# Mutating a nanobody against ribosomal protein bS6

The binder covers a helix and a neighbouring strand of the small ribosomal subunit protein bS6 from Actinomycetota. This surface is largely polar, mixing acidic, basic and hydroxyl side chains with a little exposed hydrocarbon. The binder is a nanobody, numbered sequentially along its chain rather than by an antibody scheme.

Target sequence: MREYEVMLILPAEADEKVVSTAADRITKVVSTKGGEVSNIDRWGRRRFAFEIDHANEGYYVVVSFTAEPSSQTELDRVLNLADEVIRHKVIALPAKGRHAKRAEARGGRPRSIDPDPDPEASPAPA

Starting nanobody: QVQLVETGGGLVQPGGSLRLSCTASGFTFEYDSMTWYRQAPGKQRELVAVIFSDPSDKNYTDSVRGRFTISRDNTKNMVYLQMNSLKPEDTAVYYCNVISQNSWGQGTQVTVSS

Backbone model:
């Protein structure tokens, strides 16, 4: 088992049903081979830096999971065929063990210098 | 608001059985996967079982496969965990979770002790 993340870009107007459908696709693939989903992080609507599939924004979701490496291949296949998924990227996280440490955790420094001009200006509607 | 409430925990002897229930409210139950997790003292939380929107689709961690059964009743918004042949290593707080909502219940204690 190895740790992964997958970033999904869904249609900008995605609602809870669309998010749940995408989440179930991932959960079914990874759990079939003994993996598990540990977290689903909704980043919400974001503008693209450039147009993707004739759209200027999308709804971003990051899903954290553990899986066998063969699940990554199957997940890529399933997500490529999913109509509600504009783009996805599966990222394998560093393996824990001999040297994969949270070395940055010792200094845990936030790059807190960005004074977001209006951080609440565009909260996702509930 | 999303709420998950676990019930059915208790003290039981090895080889015994318990049935846990999770009552869900505040969201639609239609395509959400439901999960049972557990956390033993001094350990990290671990997956026990998952049931998908199709109730015949289920999976279990290896240590409980064949002993535990997850099920759901979509008309009552409930998820169940039938735990048979309980062992001392099954002692933990058991949590119900809705993956798509990142929501957890407060847990129910299961203690298996002779």

At the start, the binder's CDR1 loop meets target Lys17, Ser20 and Asp24 on the helix, and CDR2 continues along it to Thr27, Lys28 and Ser31. CDR3 reaches target Val37, Ile40 and Arg42 on the strand, as well as Glu16 and Thr27. All structures and outcomes here come from computation, and no affinity has been measured.

## Asp32Phe

Binder Asp32, in CDR1, hydrogen-bonds to target Ser20. With Asp32Phe in place, the binder is predicted to match the starting design, and the mutation is not kept. The ring rests against Ser20 and the pose shifts, bringing binder Leu47 against target Ser31 and Gly34. The added packing may offset the lost hydrogen bond.

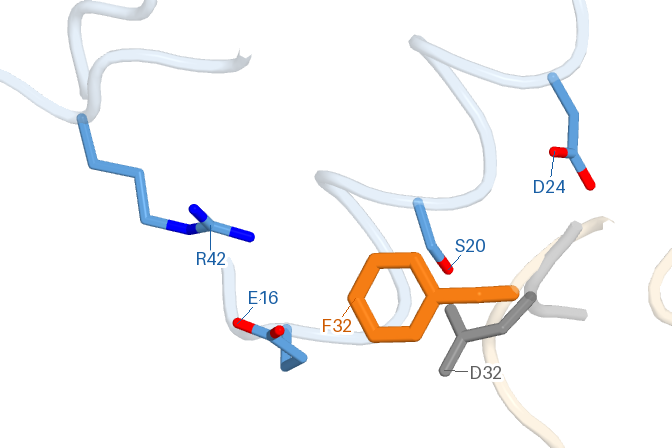
Asp32Phe is shown near target Glu16, Ser20, Asp24 and Arg42, with the old side chain gray, the new one orange and target residues blue. In every panel, a dashed line is a polar contact in that particular model; the text goes by what most predictions agree on, which may be fewer bonds.

## Ser53Trp and Asp57Ser

In CDR2, binder Ser53 only grazes target Asp24, while binder Asp57 forms a salt bridge with target Lys28. Together, Ser53Trp and Asp57Ser appear to impair predicted binding, and both are dropped. The variant cannot be placed reliably on the target. The bulky indole may crowd the helix, and serine cannot form a salt bridge, but the two effects are not separable.

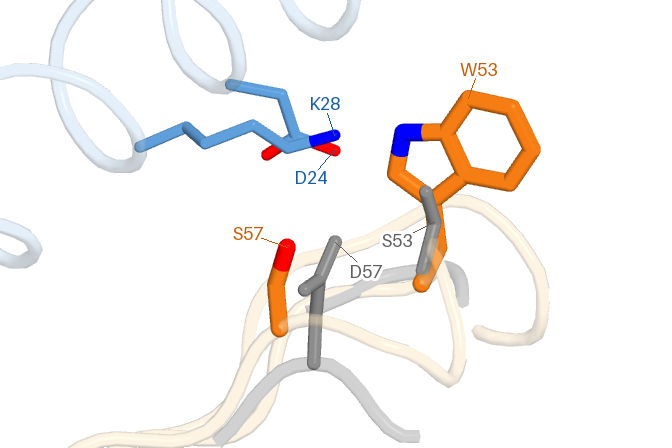
Ser53Trp and Asp57Ser are shown with target Asp24 and Lys28, with the variant laid onto the earlier pose.

## Asp32Leu

This design replaces binder Asp32, the hydrogen-bond partner of target Ser20, with an aliphatic side chain. In silico, the Asp32Leu variant's affinity declines relative to the starting design, which is retained. No dependable pose emerges. Leucine cannot make the hydrogen bond, but neither can phenylalanine, and the contacts do not explain why the two differ.

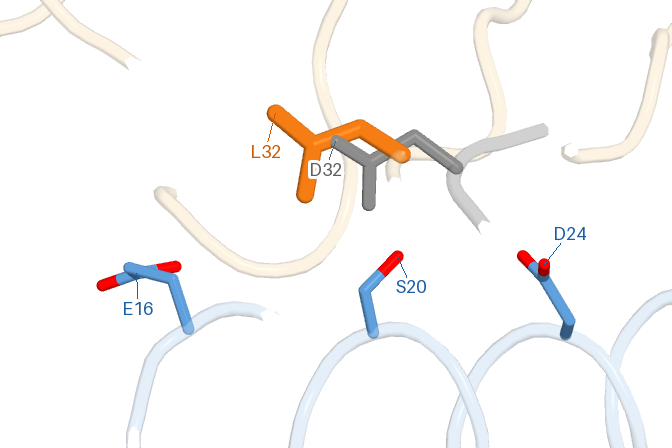
Asp32Leu is shown with target Glu16, Ser20 and Asp24.

## Ser33Thr

Binder Ser33, in CDR1, hydrogen-bonds to target Asp24. Ser33Thr pushes predicted binding downward and is discarded. The modelled complex becomes uncertain. Since threonine keeps the hydroxyl, its extra methyl group may be hard to accommodate here.

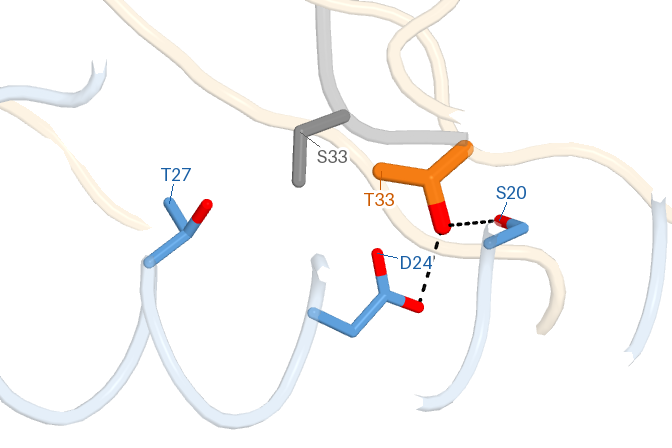
Ser33Thr is shown with target Ser20, Asp24 and Thr27.

## Asp32Asn

Here the carboxylate of binder Asp32, hydrogen-bonded to target Ser20, becomes an amide. Introduced into this binder, Asp32Asn is a predicted improvement, and the variant becomes the best design so far. Asn32 keeps the bond to Ser20. It probably helps to shed a negative charge near target Glu16 and Asp24 while staying polar; phenylalanine and leucine also remove the charge, but give up the hydrogen bond.

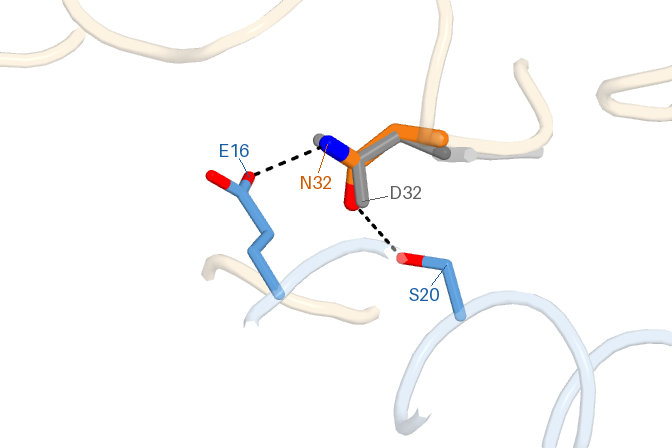
Asp32Asn is shown with target Glu16 and Ser20, with the old binder laid onto the new pose.

## Phe52Leu and Ile99Val

In the Asn32 design, binder Phe52 in CDR2 lies against target Asp24, Thr27 and Lys28, and binder Ile99 in CDR3 against target Val37, Ser38 and Asn39. With Phe52Leu and Ile99Val combined, computed affinity is classed as improved, and both are carried forward.

The smaller side chains keep the same partners. Binder Val50 gains contact with target Thr27, while binder Asn102 loses a hydrogen bond to target Asn39. Reduced bulk may let the surfaces fit more closely, though neither mutation can be credited alone.

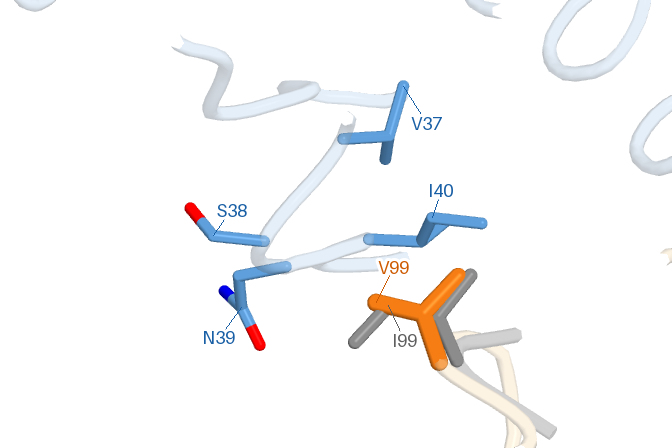
Ile99Val is shown with target Val37, Ser38, Asn39 and Ile40.

## Tyr31Asp and Leu52Val

Binder Tyr31, in CDR1, packs against target Glu16 and Lys17, and its backbone hydrogen-bonds to Ser20. Binder Leu52 covers target Asp24, Thr27 and Lys28. With Tyr31Asp and Leu52Val in place, the binder is predicted to fall far short of the best design so far, and neither is kept. Its position on the target is unresolved. Both mutations remove packing surface, and aspartate adds negative charge near Glu16, so either or both could be responsible.

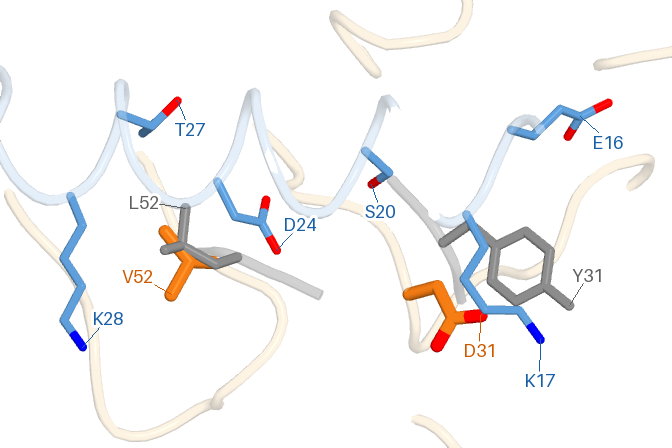
Tyr31Asp and Leu52Val are shown with target Glu16, Lys17, Ser20, Asp24, Thr27 and Lys28.

## Ser33Tyr

In the best design so far, binder Ser33 makes only slight contact with target Asp24. Ser33Tyr appears to weaken modelled binding and is set aside. The ring reaches target Thr27, and the hydrogen bond from binder Asn59 moves from the side chain of target Ser31 to its backbone. Taken with the threonine result, this suggests that position 33 has little room for more than serine.

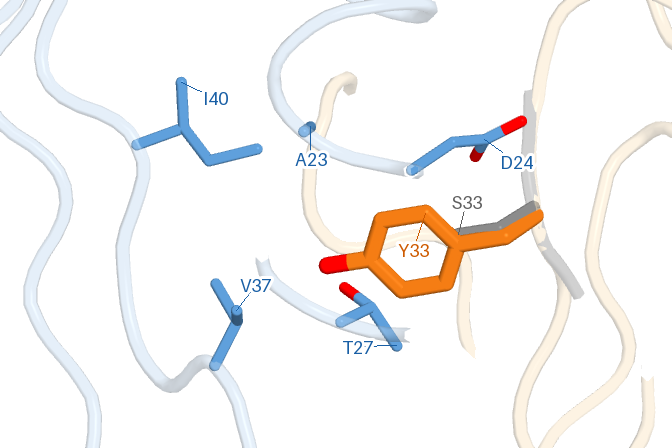
Ser33Tyr is shown with target Ala23, Asp24, Thr27, Val37 and Ile40.

## Ser100Gly

Binder Ser100, in CDR3, now just brushes target Ile40. In silico, the Ser100Gly variant's affinity improves over the best design so far, and the mutation is adopted.

Gly100 lies lightly along the target strand from Val37 to Ile40. Binder Thr28 gains packing against target Glu16 and binder Ser53 a hydrogen bond to target Ser20, while binder Val50 leaves target Thr27. Glycine's small size and backbone freedom may let the loop follow the strand and the whole binder settle.

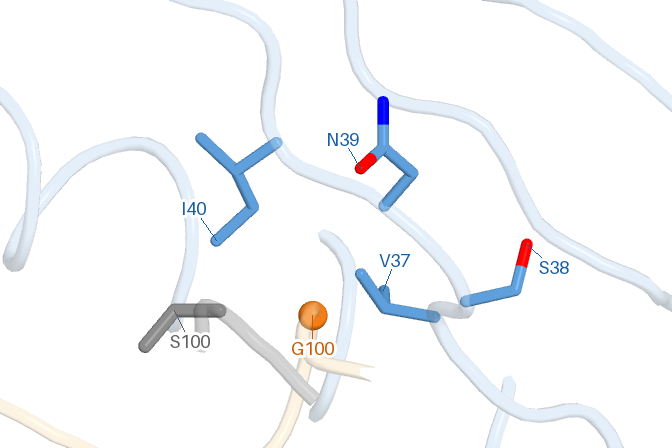
Ser100Gly is shown with target Val37, Ser38, Asn39 and Ile40, with the old binder laid onto the new pose.

## Pro55Gly

Binder Pro55, in CDR2, has no persistent contact with the target. Pro55Gly pushes predicted binding upward, giving a new best design so far. Gly55 also stays clear of the target, so contacts do not explain the gain. A more flexible turn may position the neighbouring CDR2 residues better.

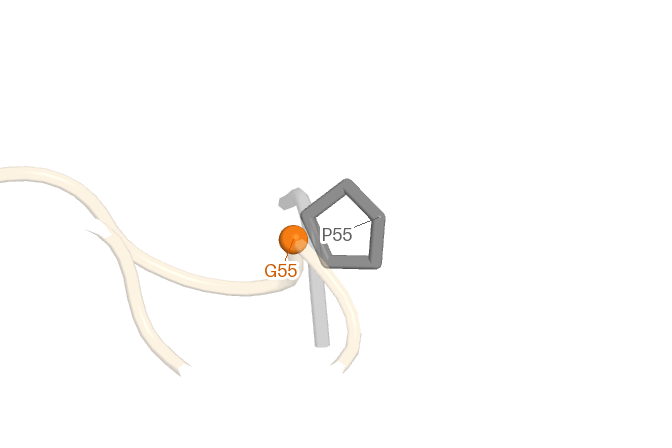
Pro55Gly is shown with no target residue close enough to be drawn.

## Ser53Arg

Binder Ser53 now hydrogen-bonds to target Ser20 and Asp24, and its backbone also bonds to Asp24. Introduced here, Ser53Arg is a large setback for predicted binding and is rejected.

Arginine forms a salt bridge with Asp24 and a hydrogen bond to target Thr21, packing against both, but serine's hydrogen bonds disappear. Binder Thr28 also loses target Glu16, and binder Asn59 its bond to target Thr32. The long side chain probably disturbs a close fit that a complementary charge cannot restore.

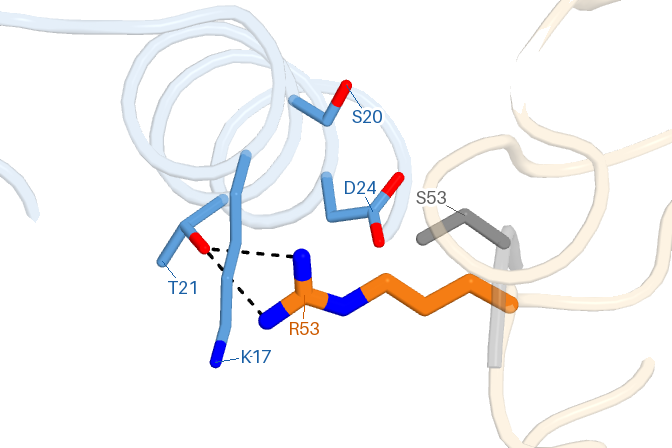
Ser53Arg is shown with target Lys17, Ser20, Thr21 and Asp24.

## Asp57Asn

Binder Asp57 packs against target Lys28 and forms a salt bridge with it. For Asp57Asn, computed affinity is classed as essentially unaltered, so Asp57 stays. The amide keeps the packing without the salt bridge, and binder Asn59 loses its hydrogen bond to target Thr32. The charge pair seems to contribute little, as is common where water competes for it.

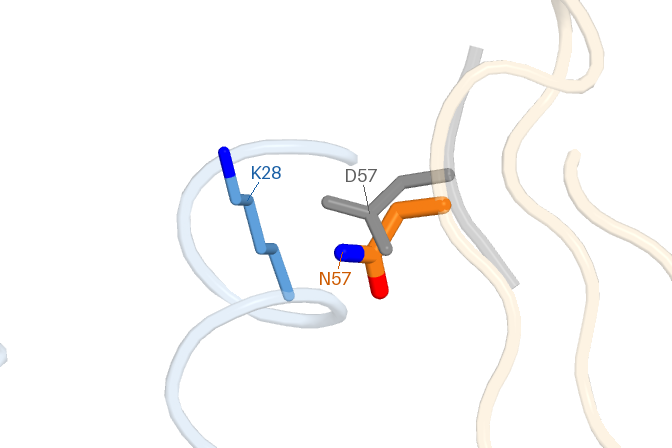
Asp57Asn is shown with target Lys28.

## Leu52Lys

Binder Leu52 rests on target Asp24, Thr27 and Lys28. With Leu52Lys in place, the binder is predicted to underperform the best design so far by a wide margin, and leucine is retained. No reliable binding arrangement is found. Although lysine could in principle pair with Asp24, it would put a positive charge beside Lys28, on a patch that seems to favor nonpolar packing.

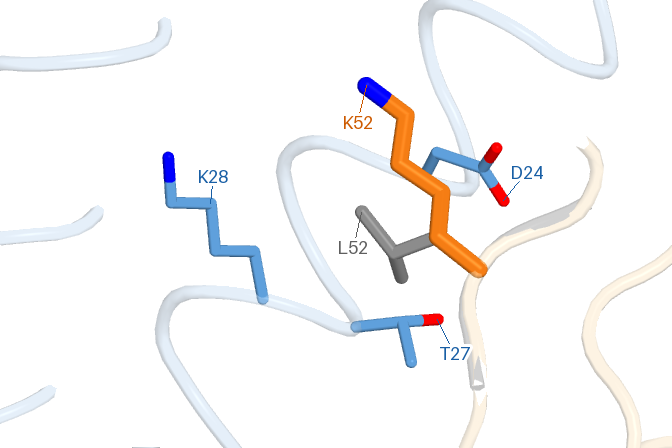
Leu52Lys is shown with target Asp24, Thr27 and Lys28, with the variant laid onto the earlier pose.

## Tyr31Phe

Binder Tyr31 now lies against target Glu16, Lys17 and Ser20, with a backbone hydrogen bond to Ser20. Tyr31Phe appears to have no appreciable effect on predicted binding and is not adopted. Phenylalanine preserves all these contacts, suggesting that the tyrosine hydroxyl is dispensable.

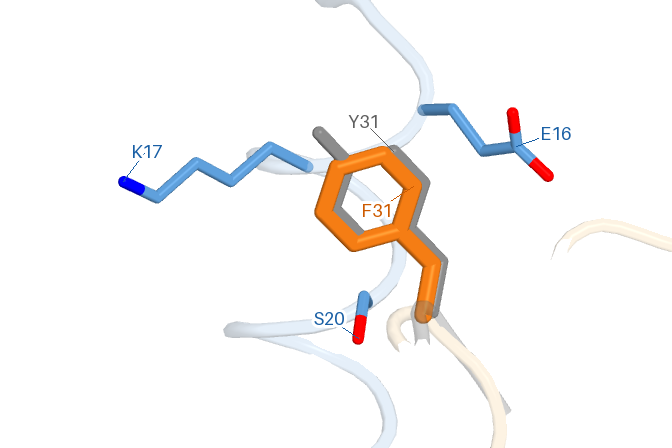
Tyr31Phe is shown with target Glu16, Lys17 and Ser20.

## Ser53Glu

This design replaces binder Ser53, hydrogen-bonded to target Ser20 and Asp24, with an acidic residue. In silico, the Ser53Glu variant's affinity declines steeply relative to the best design so far, and it is discarded.

Glutamate keeps a bond to Ser20 and the backbone bond to Asp24, but its carboxylate sits close to that of Asp24. Binder Asn59 loses its bond to target Thr32. Repulsion is a likely contributor, although the arginine result suggests that length is also a problem.

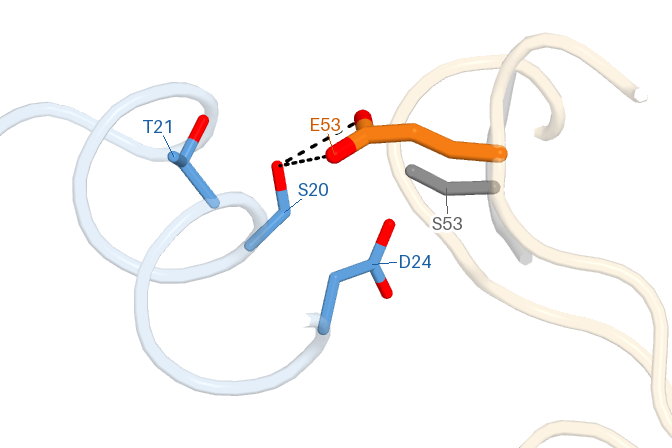
Ser53Glu is shown with target Ser20, Thr21 and Asp24.

## Tyr31Leu

Here the ring of binder Tyr31, which covers target Glu16, Lys17 and Ser20, gives way to an aliphatic group. Tyr31Leu leaves predicted binding about where it was, and Tyr31 remains. Leucine keeps the same packing partners and the backbone bond to Ser20, although binder Thr28 loses target Glu16 and binder Ser53 its bond to Ser20. Nonpolar bulk apparently suffices here, aromatic or not.

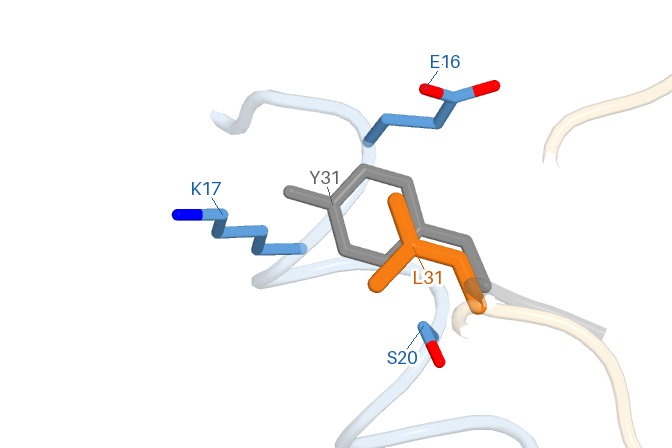
Tyr31Leu is shown with target Glu16, Lys17 and Ser20.

## Asp57Glu

This mutation lengthens binder Asp57, the salt-bridge partner of target Lys28, by a methylene group. Introduced into this binder, Asp57Glu is a neutral change for predicted binding and is not carried forward. Glutamate touches Lys28 without forming the salt bridge, and the bond from binder Asn59 to target Thr32 is lost. As with asparagine, neither interaction seems essential.

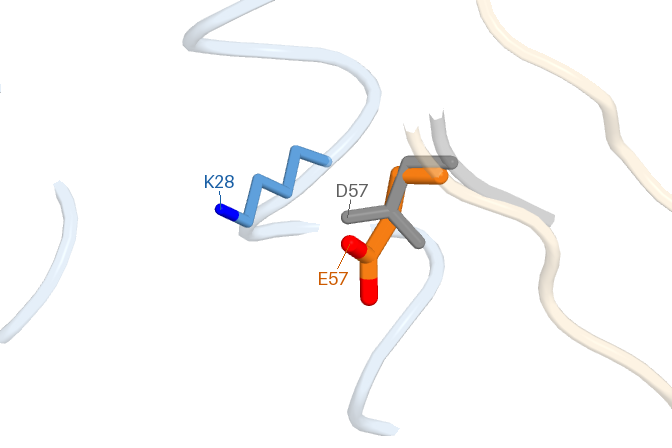
Asp57Glu is shown with target Lys28.

## Ser53Thr

This design adds a methyl group to binder Ser53, whose hydroxyl bonds to target Ser20 and Asp24. For Ser53Thr, computed affinity is classed as roughly unchanged, so serine is kept.

Threonine retains the side-chain and backbone bonds to Asp24 and packs against it. Target Ser20 loses its bonds to this position and to the backbone of binder Tyr31, and binder Asn59 loses its bond to target Thr32. A short hydroxyl side chain engaging Asp24 is probably what sets serine and threonine apart from arginine and glutamate.

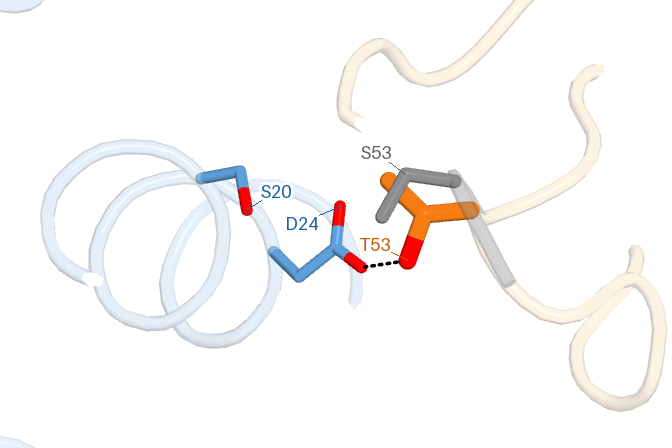
Ser53Thr is shown with target Ser20 and Asp24.

## Leu52Pro

Binder Leu52 spans target Asp24, Thr27 and Lys28. With Leu52Pro in place, the binder is predicted to bind far more weakly than the best design so far, and the mutation is dropped. Proline touches only Lys28, and a new salt bridge from binder Asp54 to that lysine does not compensate. Lost coverage of Asp24 and Thr27 is a plausible cause, perhaps with distortion of the CDR2 backbone.

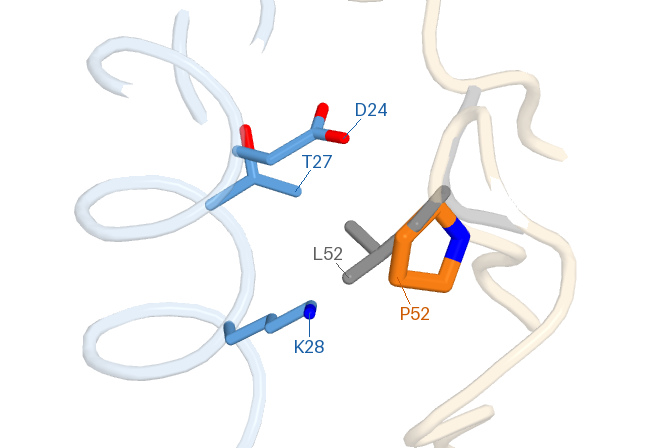
Leu52Pro is shown with target Asp24, Thr27 and Lys28.

## The resulting design

The best design overall carries Asp32Asn, Phe52Leu, Pro55Gly, Ile99Val and Ser100Gly. Its predicted binding is far better than that of the starting nanobody, and its interface is modelled with confidence.

Final sequence: QVQLVETGGGLVQPGGSLRLSCTASGFTFEYNSMTWYRQAPGKQRELVAVILSDGSDKNYTDSVRGRFTISRDNTKNMVYLQMNSLKPEDTAVYYCNVVGQNSWGQGTQVTVSS

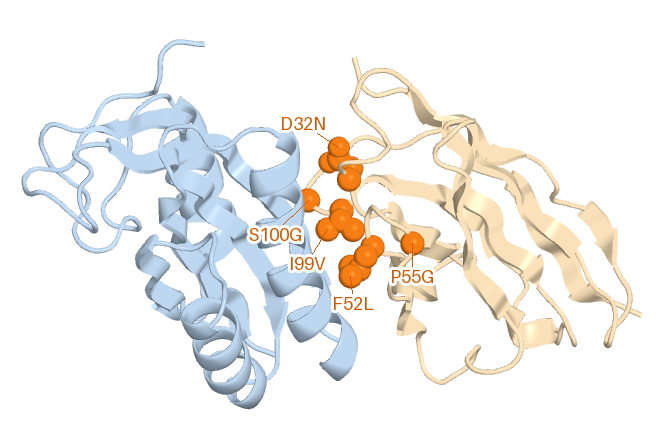
The whole final complex is shown with the target pale blue, the binder pale orange and the side chains that differ from the start as orange spheres.

## What the predictions favor on bS6

Along the helix, the predictions favor alternating nonpolar and small polar side chains. Binder position 31 covers target Glu16, Lys17 and Ser20 about equally well with tyrosine, phenylalanine or leucine. Leucine at 52 covers target Asp24, Thr27 and Lys28. Target Asp24 takes hydrogen bonds from serine at binder position 33 and serine or threonine at 53. Asparagine is preferred at 32, although it is not among the final model's main contacts.

Near the strand, small residues are favored. Binder Val99, introduced together with Leu52, packs against target Thr27 and Val37, while Gly100 makes a backbone-to-backbone hydrogen bond with target Ile40. Glycine is also preferred at binder position 55, away from the target.

Binder position 57, beside target Lys28, accepts aspartate, asparagine or glutamate. The interface is completed by hydrogen bonds from binder Thr28 to target Glu16, framework Tyr37 to target Glu36, and binder Asn59 to target Ser31 and Thr32; these binder positions are untested.

The predictions argue against leucine at binder position 32, larger side chains at 33, lysine or proline at 52, and long charged residues of either sign at 53. Overall, they favor a close fit of compact side chains over added salt bridges.